Client: The target is a WYL domain-containing protein from the Bacillus cereus group: TFNVESIALENKFKHVLPDNASKNISIMERTLSFEVTNHSNFSPFLKEILQGIFAERVYHLTYLKKGEEKALVAQFIRIESKFGQWYAKIFNFETNNVQIIRCDKILSIVETSNINPKNLEELLSYLTTFHRKPDAINFSVIVNQKGKDIFDKENYPSMRMQKENENYIITGYFNKQEFDFISNYFLNFGETIISIQPVMLKELIYNKVLSIKKHLTSLR

The starting binder is this nanobody: QVQLVESGGGSVQAGGSLRLSCAASGQTLEAYTIGWFRQAPGKEREGVAALRWHNGKTYYADSVKGRFTVSLDNAKNTVYLQMNSLKPEDTALYYCAATNYAKVSVGDIEKYKYWGQGTQVTVSA

Predicted structure:
Amino acid sequence: TFNVESIALENKFKHVLPDNASKNISIMERTLSFEVTNHSNFSPFLKEILQGIFAERVYHLTYLKKGEEKALVAQFIRIESKFGQWYAKIFNFETNNVQIIRCDKILSIVETSNINPKNLEELLSYLTTFHRKPDAINFSVIVNQKGKDIFDKENYPSMRMQKENENYIITGYFNKQEFDFISNYFLNFGETIISIQPVMLKELIYNKVLSIKKHLTSLR
Amino acid sequence: QVQLVESGGGSVQAGGSLRLSCAASGQTLEAYTIGWFRQAPGKEREGVAALRWHNGKTYYADSVKGRFTVSLDNAKNTVYLQMNSLKPEDTALYYCAATNYAKVSVGDIEKYKYWGQGTQVTVSA
Repeated sequence: TFNVESIALENKFKHVLPDNASKNISIMERTLSFEVTNHSNFSPFLKEILQGIFAERVYHLTYLKKGEEKALVAQFIRIESKFGQWYAKIFNFETNNVQIIRCDKILSIVETSNINPKNLEELLSYLTTFHRKPDAINFSVIVNQKGKDIFDKENYPSMRMQKENENYIITGYFNKQEFDFISNYFLNFGETIISIQPVMLKELIYNKVLSIKKHLTSLR
Repeated sequence: QVQLVESGGGSVQAGGSLRLSCAASGQTLEAYTIGWFRQAPGKEREGVAALRWHNGKTYYADSVKGRFTVSLDNAKNTVYLQMNSLKPEDTALYYCAATNYAKVSVGDIEKYKYWGQGTQVTVSA
């Protein structure tokens, strides 16, 4: 069913893009609106971020991290909508790595010319590159057909899938800095998971379930 | 990573002036606030002044307002502390330091991660 906020979002995106790009974005936005349910948390910076991606702008930005305001210098690469939240993938010039920031945690963005911008093609290549570190942890997760459908919609270069009899095995690796990411990723698979290796990955997911349960129990 | 090197310290008579320099190196200096701190013998290190790199906004301790000025030369990646009307109580080892916390007061010493080695300022009566 078509969402009214999705239509309004499409119109806002049309106003920030060059005319020759607008038709392609409009088609993509109409396709994406069938997958977007509700965007009640519209970020005030989405327009500027989109303009900055195509104009290859570098920003000084401030954001909330664990209740503290911090600053960094970055270029925006991509905006994604997941579970009613907007996420920005940025290239952080301090770390020379991609990181993900929730758009509603961004407090300010101001264009800067103190750092030479990277072109869009190079930035997109950082999204498709996944650097394995020496202490990376290998994993193996078996899922059913519904799990395969989830994997097909969202997977990463560090992961591969193969058919195993009537089920599917997802193999790959994650670095220690990615514990939060990998546990959230597989948490989304829910009951489609048949087995998890190593036990540590199962424990990471289990601890997130416990944390969520504790939080919900504390709500009125 | 940020590296900081102070220079410009020395001896001066009361009422005189000195300019300290904090030469900074790093890729994303404008994400940082540069603070000036000082430590007199036998005393705790205290905040003196600060400058937010990206917008040039400055902050001062009450004891130095009107006498000290902090400024930025972006081309040289250098933050200056101009000290005028110096008093014997300004005698101290002066440090510059850097933090990427966006909200800091002059006295938020615990938020500063990167520190220089210090430069001595001595003010004689």

Where does it sit?

Consultant: It covers target strands carrying H60 and E68 through V73, plus loops carrying F93, E94, T112 and N114. Every structure and binding effect here is computed rather than measured. Numbering runs sequentially along each chain, without an antibody scheme.

Client: What does N100->H do in the binder's CDR3?

Consultant: Predicted affinity falls sharply. N100 pairs its backbone with that of target A71, whereas the mutant cannot be placed reliably. The bulkier ring may disturb that pairing. The starting design remains the incumbent, our best so far.

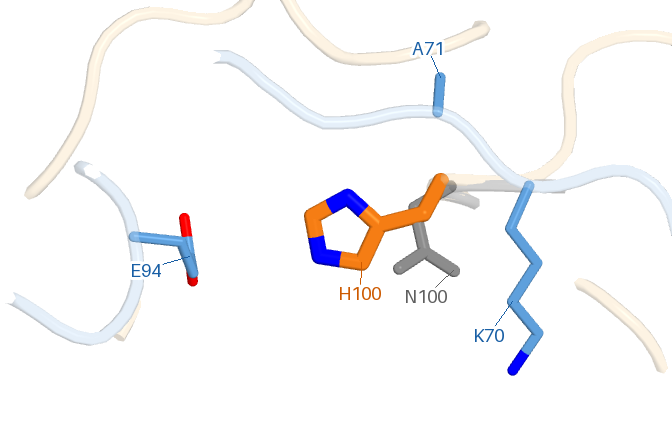
N100->H overlaid on the earlier pose, with the old side chain gray, the new one orange and target K70, A71 and E94 blue. In every panel, a dashed line is a polar contact in that particular model; a bond that most other predictions lack is treated as absent in the text.

Client: And Q27->M, in CDR1?

Consultant: It underperforms in silico and is dropped. Q27 only grazes target F93 and I115, and with methionine the binding position is uncertain. Such faint contacts don't explain the loss.

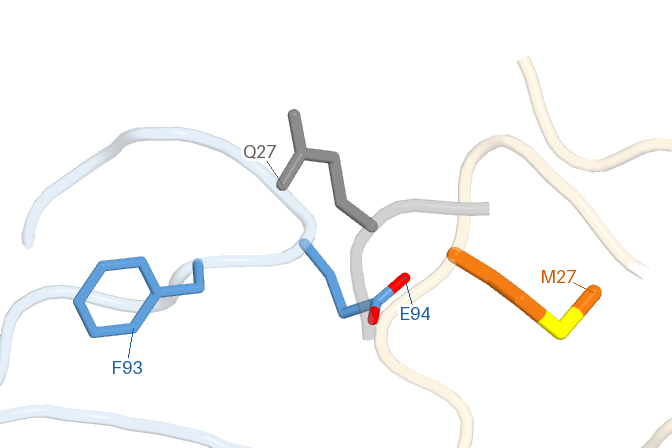
Q27->M beside target F93 and E94.

Client: What about Y32->H, in the same loop?

Consultant: It is predicted to impair binding severely, so the incumbent stays. Y32 hydrogen-bonds to target E94, but the mutant has no dependable placement, leaving it unclear whether that bond or the larger side chain matters.

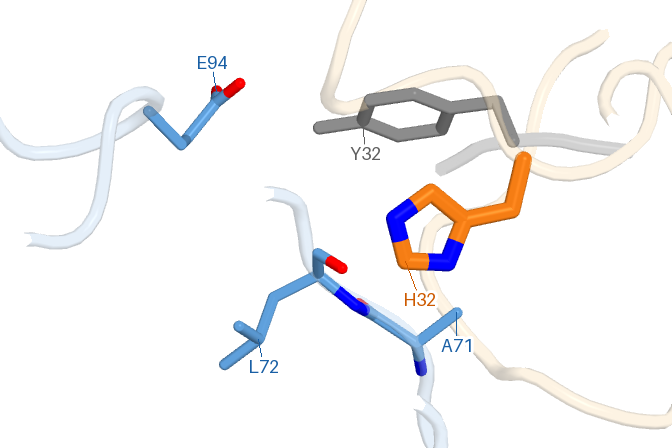
Y32->H overlaid on the earlier pose, near target A71, L72 and E94.

Client: How does E30->S fare?

Consultant: The modelled interface deteriorates badly, and glutamate stays. This CDR1 residue hydrogen-bonds to target T112 and N114, and through its backbone to H60. Serine is probably too short to bridge them, and no convincing complex emerges.

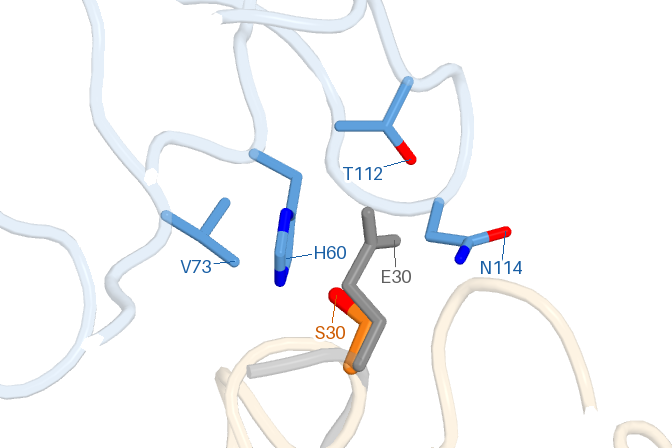
E30->S among target H60, V73, T112 and N114.

Client: What happens with A102->V in CDR3?

Consultant: Predicted affinity rises, making this mutant the incumbent. Valine keeps alanine's backbone bond to target E69 and its packing against E69 and K70, while also reaching T62 and A71. Its branched side chain suits strand geometry and plausibly fills spare room, outweighing the hydrogen bonds to target E94 that binder Q1 and T28 lose.

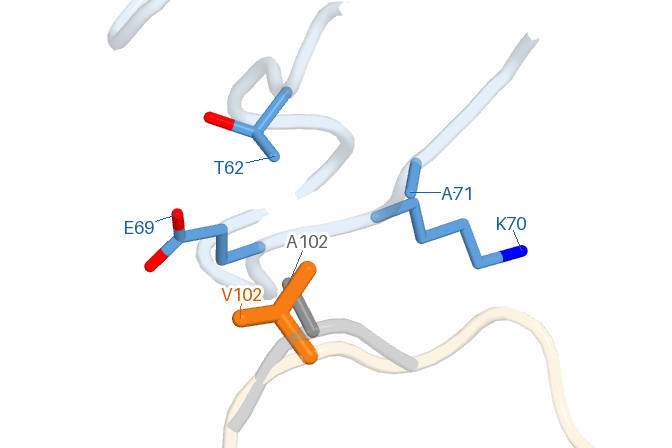
A102->V with target T62, E69, K70 and A71.

Client: And Y32->F on that background?

Consultant: It outperforms the incumbent in silico and replaces it. Packing against target E94 takes the place of the hydrogen bond, so the hydroxyl appears dispensable, and histidine may simply be too polar here. Binder N100 gains another bond to the target's A71 backbone, while V102 loses touch with target T62.

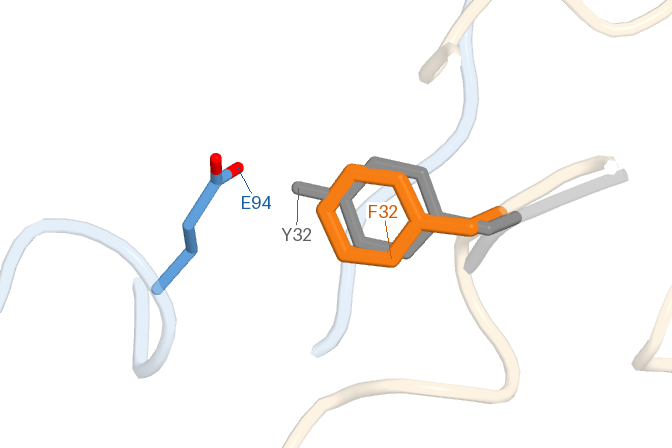
Y32->F next to target E94.

Client: What does Y101->A do in CDR3?

Consultant: The predicted effect is negative, so tyrosine stays. Its ring lies against target E68 and K70, probably covering their carbon-rich stems, which alanine scarcely reaches.

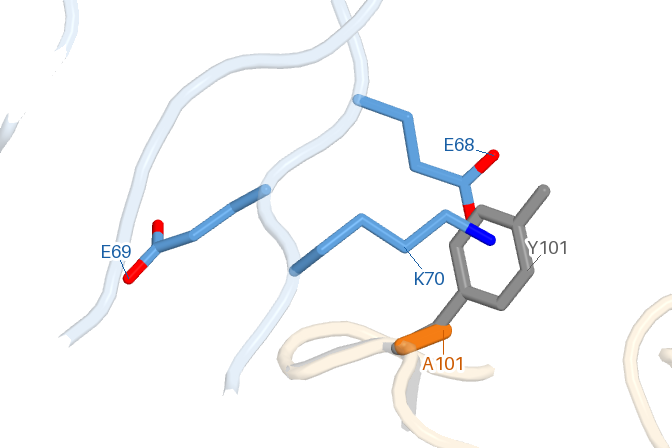
Y101->A with target E68, E69 and K70.

Client: How about Q27->R/F32->M/Y114->H together?

Consultant: The modelled interface improves, and all three carry forward. R27 keeps glutamine's contact with target I115 and adds hydrogen bonds to N96 and the F93 backbone, as suits a long donor. M32 only brushes target E94, where phenylalanine packs, while H114 in CDR3 preserves tyrosine's bond to E94. Elsewhere, binder R52 gains a bond to target H60, and binder K113 loses its salt bridge to E94. No single substitution can take the credit.

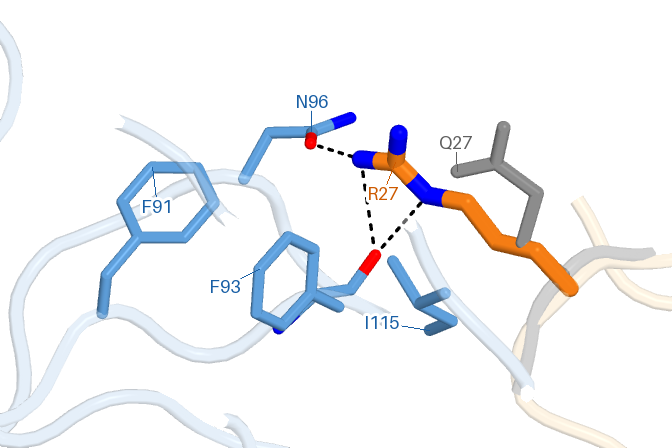
Q27->R among target F91, F93, N96 and I115.

Client: And R27->Y?

Consultant: Predicted affinity falls steeply, so the incumbent stands. Arginine's hydrogen bonds and its packing against target I115 disappear, leaving a glancing contact with F93. A rigid ring presumably cannot follow the same path.

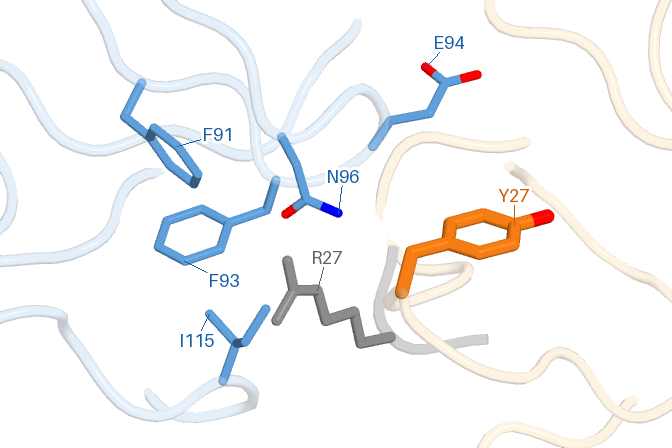
R27->Y with target F91, F93, E94, N96 and I115.

Client: What comes of R27->Q/T28->A/R52->G/H114->Y?

Consultant: This mutant is predicted to improve binding and becomes the incumbent. Q27 gives up arginine's bonds, and G52 in CDR2 loses the bond to target H60. A28 rests against target V73, F93 and E94, just as threonine does, while binder E30 stops packing against target T112. The gains gather at target E94: Y114 adds packing to its hydrogen bond, binder K113 regains its salt bridge, and framework Q1 makes a backbone pairing. These may outweigh the losses, though the substitutions' separate effects are unknown.

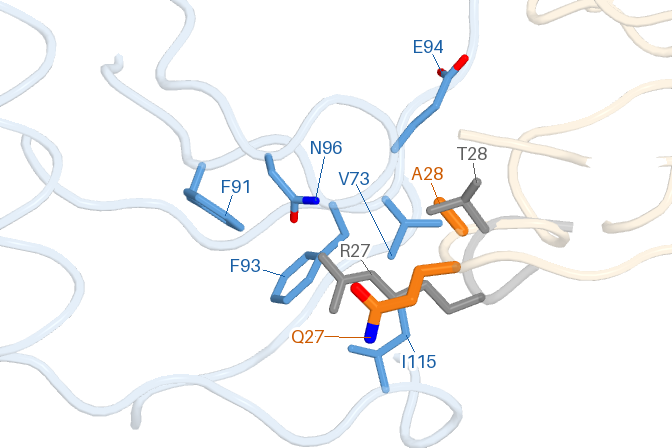
T28->A and R27->Q near target V73, F93, E94, N96 and I115.

Client: And E30->S/A31->I/V102->H/K113->A?

Consultant: It underperforms in silico by a wide margin and is set aside. S30 bonds to target H60 but loses T112 and N114, H102 lacks valine's contact with target K70, and A113 forfeits the E94 salt bridge. I31 adds target H60 and V73 to its contacts, yet binder A28 and H54 lose packing there, which suggests crowding. A new salt bridge from binder K103 to target E69 doesn't compensate. Any of the four could be responsible.

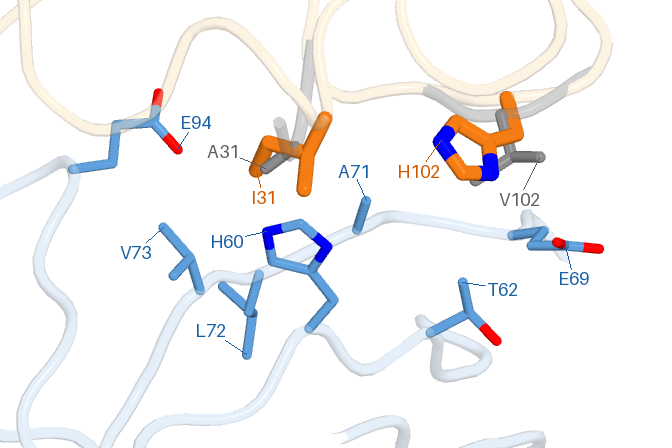
A31->I and V102->H with target H60, T62, E69, A71, L72 and V73.

Client: What about A31->G alone?

Consultant: The predicted effect is strongly negative, so alanine stays. Its methyl group nestles against target A71 and L72, and without it the binder's placement is unreliable. Glycine may both leave a gap and loosen CDR1.

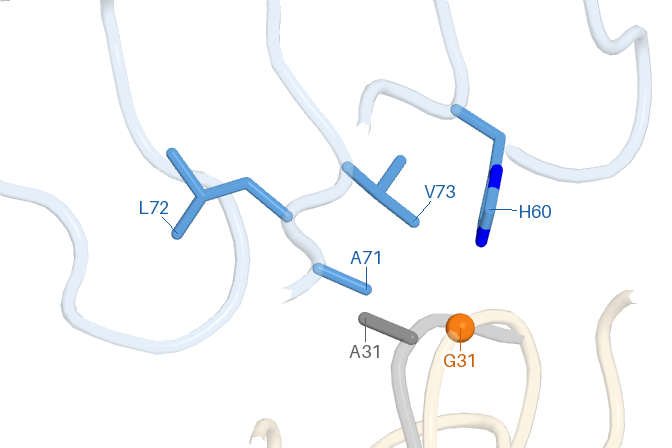
A31->G overlaid on the earlier pose, beside target H60, A71, L72 and V73.

Client: How does Y101->K compare?

Consultant: Predicted affinity falls, and the incumbent holds. Lysine still lies against target E68 and K70 and adds a salt bridge to E68, while binder K103 gains one to E69. However, binder N100 loses its extra bond to target A71. Exposed charge pairs often yield little in water, so the broad ring may be worth more.

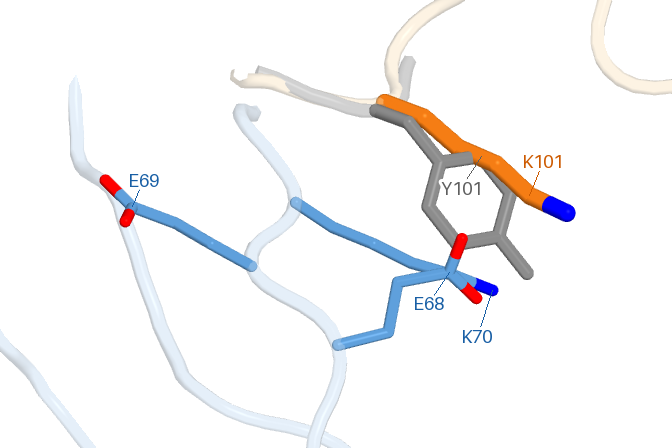
Y101->K beside target E68, E69 and K70.

Client: And A28->I/M32->F/V102->I?

Consultant: The modelled interface deteriorates, so none is kept. I28 trades target V73 for I115, F32 meets target E94 as methionine does, and I102 adds target T62. Binder E30 packs more widely, but A31 loses target A71. Added bulk may shift CDR1, though the contacts single out no culprit.

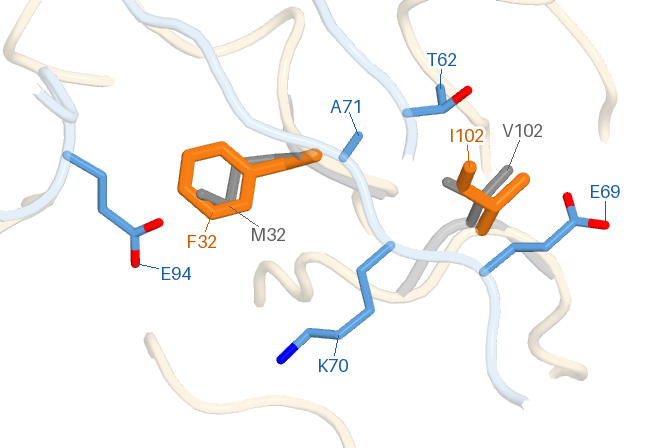
V102->I and M32->F with target T62, E69, K70, A71 and E94.

Client: Which design comes out best?

Consultant: The one carrying T28->A/Y32->M/R52->G/A102->V, which far outperforms the start in silico and has a confidently modelled interface: QVQLVESGGGSVQAGGSLRLSCAASGQALEAMTIGWFRQAPGKEREGVAALGWHNGKTYYADSVKGRFTVSLDNAKNTVYLQMNSLKPEDTALYYCAATNYVKVSVGDIEKYKYWGQGTQVTVSA

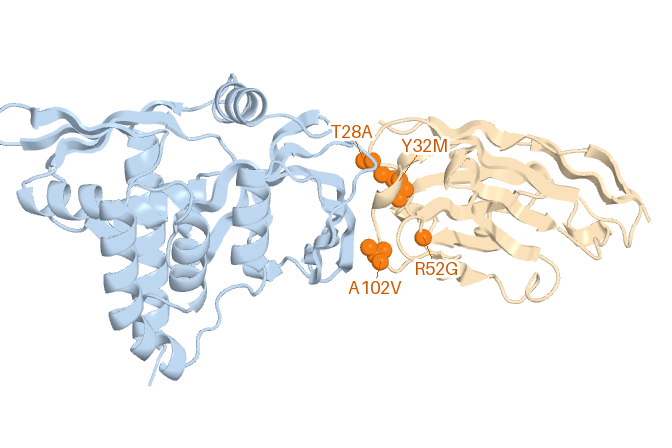
The whole final complex, with the target pale blue, the binder pale orange and side chains differing from the start as orange spheres.

Client: So what does this target want from a binder?

Consultant: The predictions favor CDR3 backbone pairing with target E69 and A71, supported by asparagine at binder position 100, an aromatic ring at 101 and compact, branched valine at 102. In CDR1, they favor glutamate at 30 reaching target T112 and N114, alanine at 31, and nonpolar phenylalanine or methionine at 32. A small residue at 28, and binder K113 and Y114 around target E94, also look useful, though that evidence comes only from combined substitutions.

They disfavor histidine at 32 or 100, methionine or tyrosine at 27, trimming 30, 31 or 101, and exchanging the ring at 101 for a positive charge. Extra contacts alone don't guarantee higher predicted affinity, especially when neighboring ones are lost.